The target is a CsbD family protein from Chloroflexota.

Target sequence (residues unprefixed below): MADHSLRDRIQGDWKQLSGSVHHEWSKLTRDDVGQIKGNVEILAGKIQERYSVTEAEASKQIEQWISTFQAYKAKQTNSDPSSES

Starting antibody Fv (H: for heavy, L: for light, each numbered sequentially): VH: EVQLLESGGGVVQPGGSLRLSCAASGFTFSSYYMNWVRQAPGRGLEWVSAIGIGGSNAYYADSVKGRFTISRDNSKNTLYLQMNSLRAEDTAVYYCAKDKIGYYSSFEDTGLDYWGQGTLVTVSS VL: DIVMTQSPLSLPVTPGEPASISCRSSQSMVGKSGKSFLDWYLQKPGQSPQLLIYLASNRFSGVPDRFSGSGSGTDFTLKISRVEAEDVGVYYCMQDLQFPFTFGQGTRLEIK

Predicted complex (target, then binder):
Amino acid sequence: MADHSLRDRIQGDWKQLSGSVHHEWSKLTRDDVGQIKGNVEILAGKIQERYSVTEAEASKQIEQWISTFQAYKAKQTNSDPSSES
Amino acid sequence: EVQLLESGGGVVQPGGSLRLSCAASGFTFSSYYMNWVRQAPGRGLEWVSAIGIGGSNAYYADSVKGRFTISRDNSKNTLYLQMNSLRAEDTAVYYCAKDKIGYYSSFEDTGLDYWGQGTLVTVSS
Amino acid sequence: DIVMTQSPLSLPVTPGEPASISCRSSQSMVGKSGKSFLDWYLQKPGQSPQLLIYLASNRFSGVPDRFSGSGSGTDFTLKISRVEAEDVGVYYCMQDLQFPFTFGQGTRLEIK
């Protein structure tokens, strides 16, 4: 069961996150990605189905993916303050 | 500005090999799928191949499977197409094309938004 | 493979008049997501292709509003409300729902 804070974060940022889902899990069709709509349980189910992996492994991959995104966002705000709008 | 510059085209005999390159600039190359699309003289467009950002996930049209290998070097911002066992029907202008979907953008940003000017491959006996 | 079929293949038009190009897919482009993964491209004489429309109806940046796309399922239409001389070229639809991506055979638009 995903943490409420994590679930809300993925849902709120879904448009920006959805490209990375498409790139990280290339076995997901574009229709698969379009069905997720920021729902982490649907994402995990699609990963399990298309990659034939356990729920535990899908959750591990999702946690790694979110860490990568969070690191990118932190780097973006710290690397050039003058480029922020 | 986004720029894609193909090179490596030429004349080759059937059964021969050729390696195409596409030099990319003006965008974060490592964040985008890249594509090869070809066009035989006087004919329409045919999608050939695509490769994911890490370089391990590659896709091919049935007409080239087993003969062509797409690859990329993200440190050199370069896309490649190794073409083996070439046939007369492979004669075409080969375009490098950028997928619009970026790693940090929406998957709904579809389409091939930037194309190179192409490189001609002629397979003739 | 998803087959894309365009009609007409040749389209002579008078400047200022509307034009309409049809693209039909061999299977539905609308999945459970409700999105139609269908693009339109223009290849002007002597040039590389350029993106016009993505997701069936969205104009790409810089594309004039006289171009519009519509349709869903298997039937899609590109319309030009008033054709200009600069619109001459070959128009292609492409599905990018799934690999392998596939193009229609093209529609040559000419000024008559």
């Amino acid at each position: 069961m995903a943490d409420h804070s994590l679930r809300d974060r993925i849902q709120g940022d879904w448009k920006q996150l959805s490209g990375s889902v498409h790139h990280e899990w290339s076995k997901l069709t574009r229709d698969d990605v379009g069905q997720i709509k920021g729902n982490v349980e649907i994402l995990a189910g699609k990963i399990q189905e298309r990659y034939s992996v356990t729920e535990a492994e899908a959750s591990k991959q999702i946690e790694q993916w979110i860490s990568t995104f969070q690191a990118y966002k932190a780097k973006q705000t710290n690397s050039d303050p003058s480029s922020e709008s | 500005e986004v720029q894609l510059l193909e090179s490596g085209g030429g004349v080759v005999q059937p059964g021969g090999s050729l390696r195409l390159s596409c030099a990319a600039s003006g965008f974060t190359f490592s964040s985008y799928y890249m594509n090869w699309v070809r066009q035989a003289p006087g004919r329409g467009l045919e999608w050939v191949s695509a490769i994911g950002i890490g370089g391990s996930n590659a896709y091919y049209a049935d007409s080239v499977k087993g003969r062509f290998t797409i690859s990329r070097d993200n440190s050199k911002n370069t896309l490649y197409l190794q073409m083996n066992s070439l046939r007369a029907e492979d004669t075409a202008v080969y375009y490098c094309a950028k997928d619009k979907i970026g790693y940090y953008s929406s998957f709904e940003d579809t389409g091939l938004d930037y194309w190179g000017q192409g490189t001609l491959v002629t397979v003739s006996s | 493979d998803i087959v894309m079929t365009q009609s007409p293949l040749s389209l002579p038009v008078t400047p200022g008049e509307p034009a309409s190009i049809s693209c039909r897919s061999s299977q539905s482009m609308v999945g459970k997501s409700g999105k139609s993964f269908l693009d339109w491209y223009l290849q002007k004489p002597g040039q590389s292709p350029q993106l016009l429309i993505y997701l069936a109806s969205n104009r790409f940046s810089g594309v004039p509003d006289r171009f519009s796309g519509s349709g869903s399922g298997t039937d899609f239409t590109l319309k030009i409300s008033r054709v200009e001389a600069e619109d001459v070229g070959v128009y292609y639809c492409m599905q990018d729902l799934q690999f392998p991506f596939t193009f229609g055979q093209g529609t040559r638009l000419e000024i008559k």

All structures and binding effects here are computed predictions, not measurements, and may be mistaken.

Step 1 made the mutation H:F107I in CDR-H3, and predicted binding was weaker. H:Phe107 had packed against Ser18, Val33 and Gly34, with a backbone hydrogen bond to Ser18. Isoleucine kept that bond and the Ser18 and Val33 packing, but traded Gly34 for His22 and Arg30. A flat ring may cover the surface by glycine better than a branched side chain. The starting design remained the baseline.

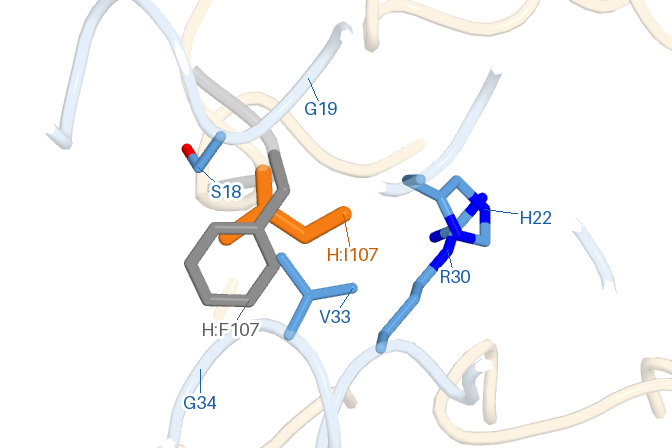
H:F107I near Ser18, Val33 and Gly34, with the old side chain in gray, the new one in orange and target residues in blue. These views use one predicted model apiece and draw its polar contacts as dashes; the discussion ignores those that don't recur across predictions.

Step 2 combined H:N57F and H:Y59D in CDR-H2, a pair the calculation strongly disfavored. Both original residues had hydrogen-bonded to Ser26 in a target loop. Phenylalanine has no side-chain group for such a bond, and aspartate is much shorter than tyrosine. The variant could not be placed reliably on the target, and neither mutation can be blamed individually.

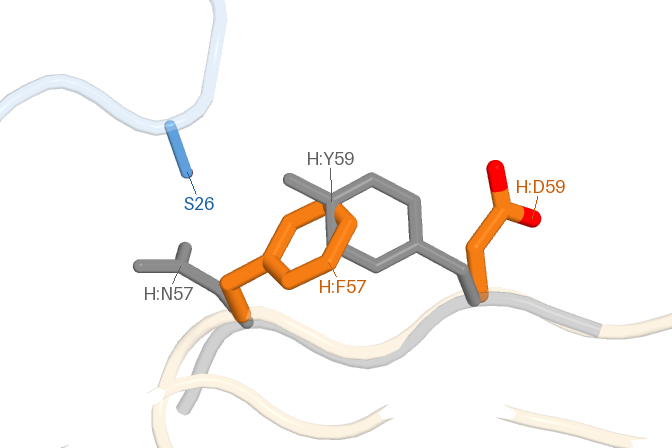
H:N57F and H:Y59D beside Ser26, with the variant overlaid on the earlier design's pose.

In step 3, L:F37D in CDR-L1 was expected to hurt binding badly. L:Phe37 had lain against Arg30, and no dependable binding mode emerged without it. Aspartate might seem a natural partner for arginine, but it removed the ring's packing surface and probably brought negative charge close to Asp31.

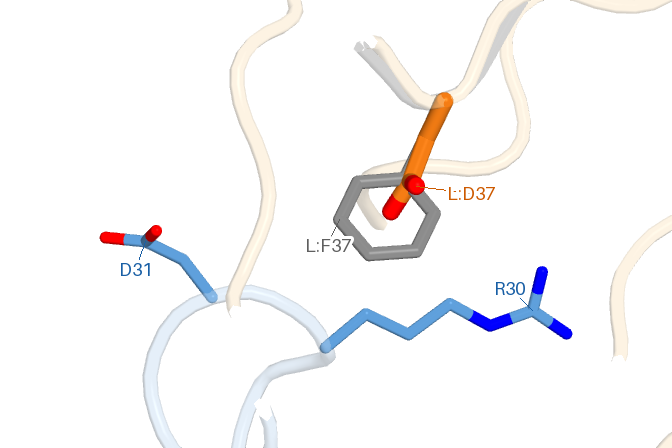
L:F37D with Arg30 and Asp31, the variant superimposed on the earlier design's pose.

Step 4 tried L:F37Y, and predicted binding was much weaker. Although tyrosine retained the ring that had contacted Arg30, the complex's arrangement became uncertain. Together with step 3, this suggested a snug site that accepts polar groups poorly, though there were no new contacts to confirm it.

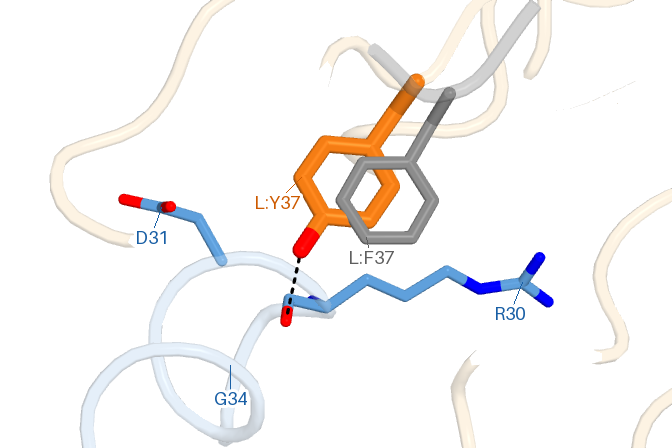
L:F37Y near Arg30, Asp31 and Gly34.

Step 5 paired H:F107S with L:F37D and was heavily disfavored by the calculation. It removed the rings that had covered Ser18, Val33, Gly34 and Arg30, and yielded no trustworthy complex. Since L:F37D had done similar damage alone, the serine's own effect stayed unknown.

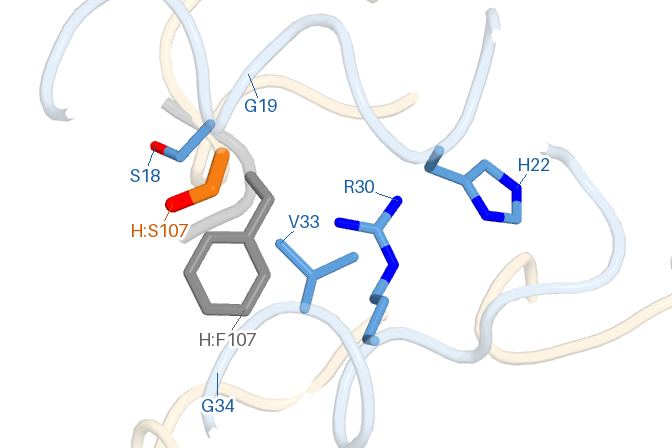
H:F107S among Ser18, His22, Arg30, Val33 and Gly34.

With H:Y32D in CDR-H1, step 6 gave far weaker predicted binding. H:Tyr32 had only grazed His23, yet the variant had no well-defined position on the target. So small a contact does not explain the loss; the ring may have supported the antibody's own loops.

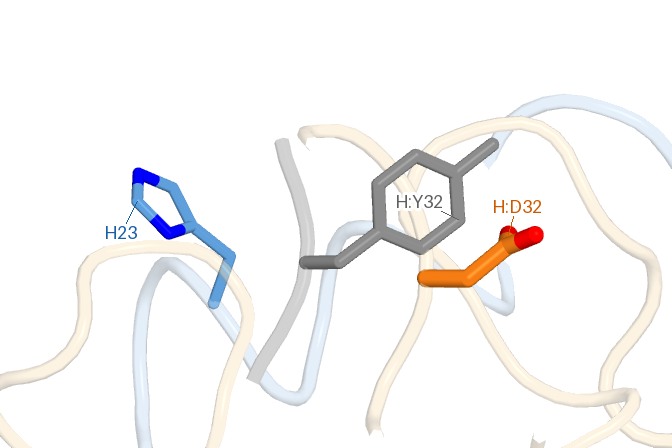
H:Y32D next to His23.

Step 7 introduced H:F107P, which was expected to hurt considerably. No convincing complex was found. Proline lacks the ring that had reached Val33 and Gly34, restricts the backbone and has no amide hydrogen, so it may also have disturbed the main-chain bond to Ser18. The baseline was still the starting design.

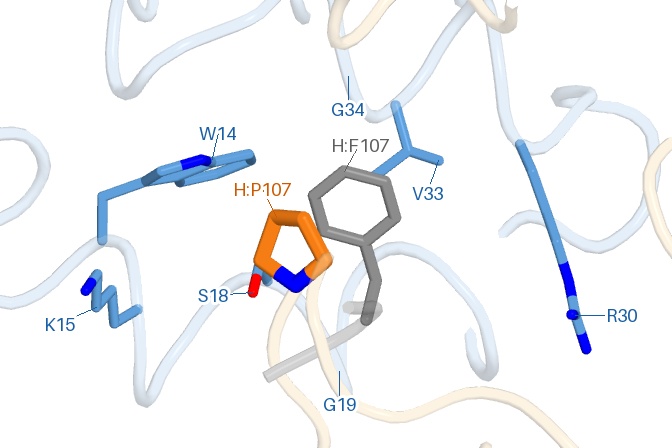
H:F107P near Ser18, Val33 and Gly34, with the variant laid over the earlier design's pose.

Step 8 placed H:G54R in CDR-H2, and predicted binding was stronger. H:Gly54 had made no persistent contact, whereas arginine formed a salt bridge with Glu24. The long, positive side chain apparently reached an available acidic partner without sacrificing an existing interaction. This design became the baseline.

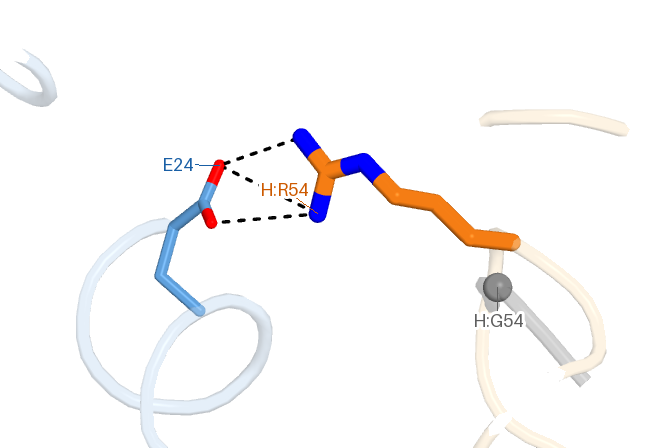
H:G54R and target Glu24.

The calculation disfavored step 9's mutation, H:S31K in CDR-H1. Serine had brushed His23, and lysine merely brushed Gln76. Elsewhere, H:Asn57 and H:Tyr59 gained hydrogen bonds to the His23 backbone and H:Ile101 met Gly19. However, H:Ile53 left His23, H:Asn57 lost its bond to Ser26, and the salt bridge from H:Asp99 to Arg30 broke. The added charge found no partner and seemed to shift the interface at a net cost, so it was dropped.

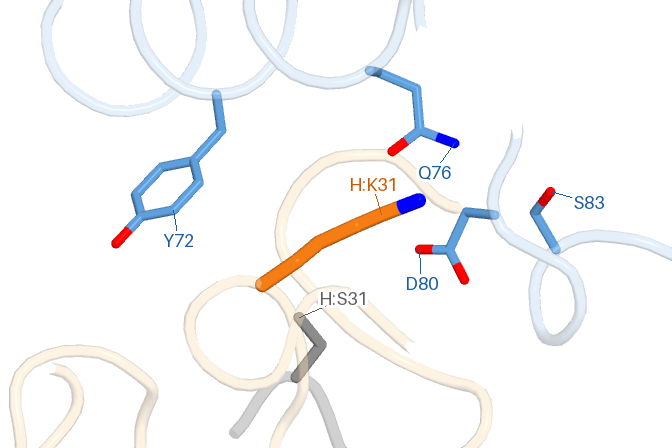
H:S31K with Tyr72, Gln76, Asp80 and Ser83.

Step 10 applied H:F107I to the baseline carrying H:Arg54, and it was expected to hurt. Isoleucine again exchanged Gly34 for His22 and Arg30. L:Phe37 gained packing on Asp31 and L:Phe101 on Arg30, but H:Ile101 lost its His22 packing and its backbone bond to His23, while L:Asp96 lost its backbone bond to Arg30. The new packing apparently did not compensate.

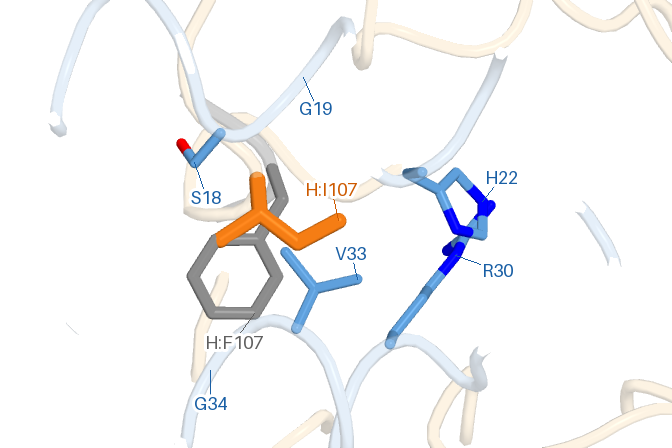
H:F107I with Ser18, His22, Arg30, Val33 and Gly34.

In step 11, H:T110I in CDR-H3 weakened predicted binding. Threonine and isoleucine both made only glancing contact with Arg30, and L:Phe37 gained packing on Asp31. These contacts leave the result unexplained, although a small polar residue may suit this charged neighborhood better. Threonine was retained.

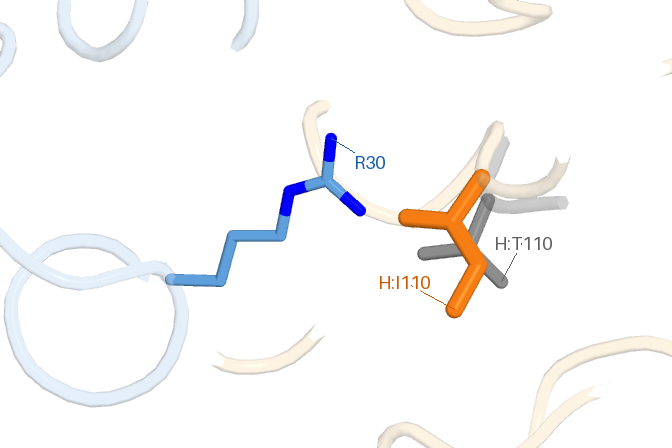
H:T110I beside Arg30.

Step 12 brought H:Y33E into CDR-H1, and the calculation favored it. Glutamate packed against His23 just as tyrosine had, so the contacts offered no clear reason for the gain. An acid could plausibly complement the nearby histidines and Arg30, but no new bond appeared. The baseline now held H:Glu33 and H:Arg54.

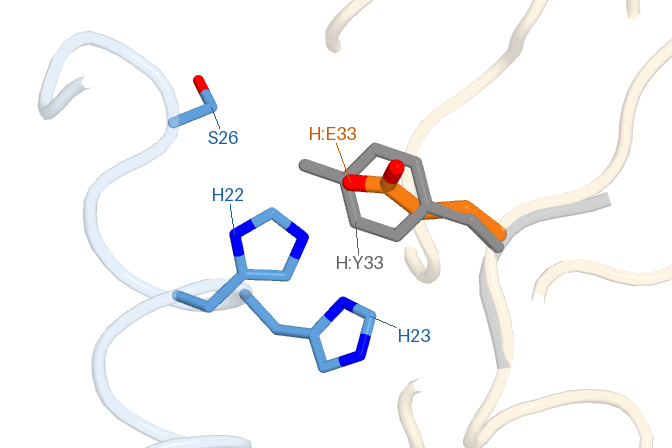
H:Y33E near His22, His23 and Ser26.

Step 13 joined H:I101Q and H:F107Y in CDR-H3, giving much weaker predicted binding. H:Ile101 had packed against His22 and His23 and made a backbone bond to His23. Glutamine gave these up for packing on Gly19 and a hydrogen bond to Arg30, while H:Tyr107 preserved phenylalanine's contacts. Packing on Arg30 was gained by H:Thr110 and lost by L:Asp96. The missing histidine contacts were a plausible cause, but a cost from the tyrosine hydroxyl could not be excluded. Neither mutation was kept.

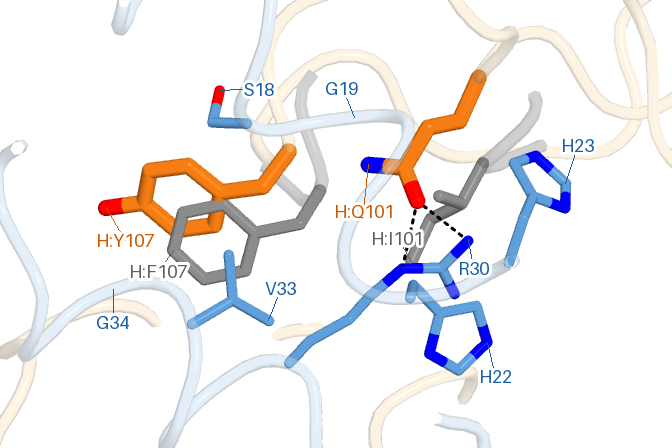
H:I101Q and H:F107Y among Ser18, His22, His23, Arg30, Val33 and Gly34.

Step 14 tested H:F107I with H:Glu33 present, and the calculation strongly disfavored it. Isoleucine made the same trade of Gly34 for His22 and Arg30. H:Glu33 gained a hydrogen bond to His22 and a salt bridge with Arg30, and H:Ile101 also packed on Arg30, but L:Asp96 lost its packing and backbone bond there. Drawing the arginine toward the heavy chain may have cost more than the new bonds returned.

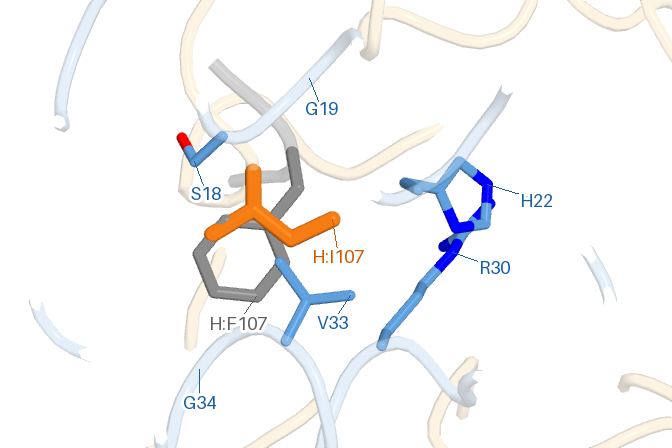
H:F107I near Ser18, His22, Arg30, Val33 and Gly34.

Step 15 combined H:Y104I in CDR-H3 with L:K35L in CDR-L1, and the pair was expected to help. In the baseline, H:Tyr104 packed only against Tyr72; isoleucine nestled among Gln16, Phe69, Tyr72, Lys73 and Gln76. Neighboring H:Tyr103 also gained Phe69 and Tyr72, while L:Asp96 lost packing on Arg30. L:Lys35 had lacked a lasting contact, and leucine just skimmed Gly34. The compact isoleucine may have let the loop settle closer to these helices, though the two mutations were not tested separately. Both entered the baseline.

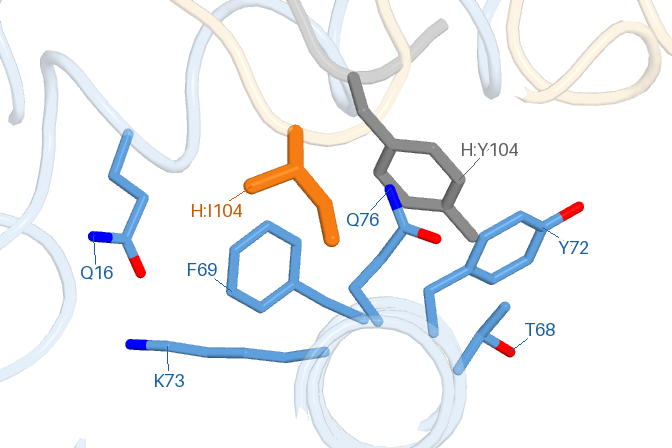
H:Y104I among Gln16, Thr68, Phe69, Tyr72, Lys73 and Gln76.

Step 16 made H:I101Q alone, and predicted binding was weaker. Glutamine kept the backbone bond to His23 but packed on Gly19 in place of His22 and His23, and L:Asp96 lost its salt bridge with Arg30. As in step 13, a polar amide seemed a poor substitute for a hydrophobic side chain against the histidine rings. H:Ile101 stayed.

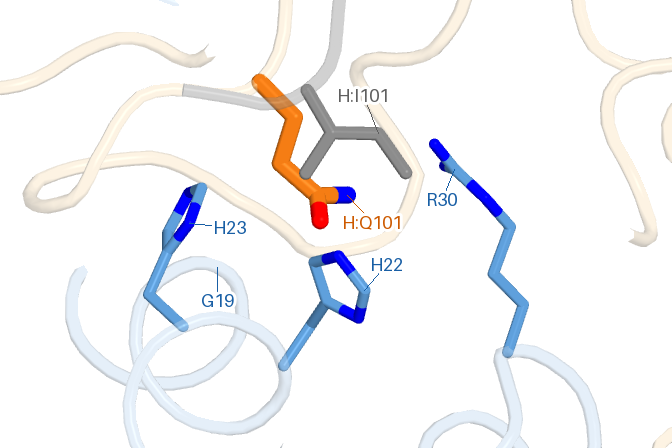
H:I101Q with Gly19, His22, His23 and Arg30.

Step 17 put H:F107I into the baseline from step 15, where it was expected to hurt. Isoleucine once more reached His22 and Arg30 at the expense of Gly34. New hydrogen bonds from H:Ser31 to Tyr72 and H:Glu33 to His22, plus L:Ser33 packing on Gln35, did not rescue it. Losing the ring and its Gly34 contact was common to every background, making this the likeliest explanation.

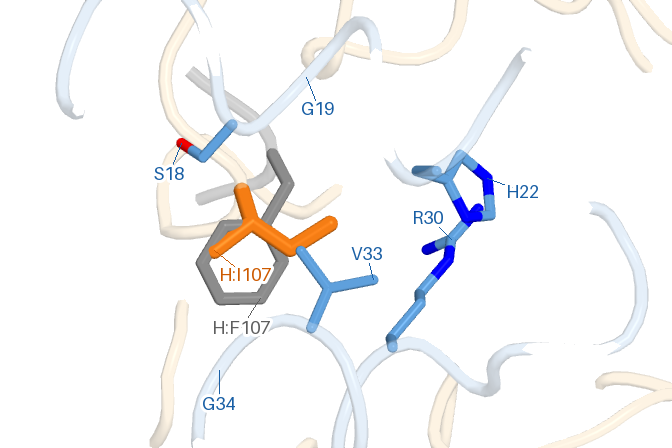
H:F107I beside Ser18, Gly19, His22, Arg30, Val33 and Gly34.

The best design overall came from step 15 and carried H:Y33E, H:G54R, H:Y104I and L:K35L. Its predicted binding was much stronger than the starting design's, and its interface was modelled with confidence.

Final Fv sequences: VH: EVQLLESGGGVVQPGGSLRLSCAASGFTFSSYEMNWVRQAPGRGLEWVSAIGIRGSNAYYADSVKGRFTISRDNSKNTLYLQMNSLRAEDTAVYYCAKDKIGYISSFEDTGLDYWGQGTLVTVSS VL: DIVMTQSPLSLPVTPGEPASISCRSSQSMVGKSGLSFLDWYLQKPGQSPQLLIYLASNRFSGVPDRFSGSGSGTDFTLKISRVEAEDVGVYYCMQDLQFPFTFGQGTRLEIK

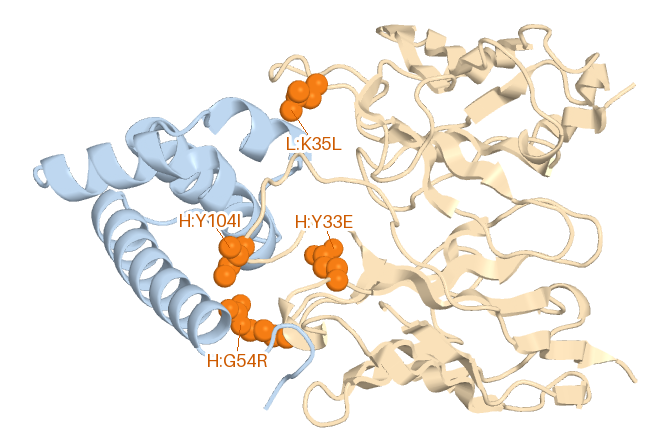
The whole final complex, with the target in pale blue, the binder in pale orange and side chains differing from the start as orange spheres.

For this target, the predictions favored an interface built around CDR-H3. Its backbone bonded to Lys15, Ser18, Gly19, Ser20 and His23. Its side chains supplied phenylalanine at H:107 over Ser18, Val33 and Gly34, hydrophobic isoleucine at H:101 against His22 and His23, and tyrosine at H:103 bonding to Glu24. A compact hydrophobe at H:104 near Phe69 and Tyr72 was favored in combination with L:Leu35.

Around that core, the calculation preferred arginine at H:54 opposite Glu24 and glutamate at H:33 beside His23. Arg30 was held by the acids H:Asp99 and L:Asp96 and by the plain ring of L:Phe37, while H:Asn57 bonded to Ser26, and L:Lys32 and L:Ser33 to Asp31.

The predictions argued against replacing either H:Phe107 or L:Phe37, putting glutamine at H:101, or removing both original Ser26 partners together. They also disfavored lysine at H:31, aspartate at H:32 and isoleucine at H:110, even though those positions hardly met the target.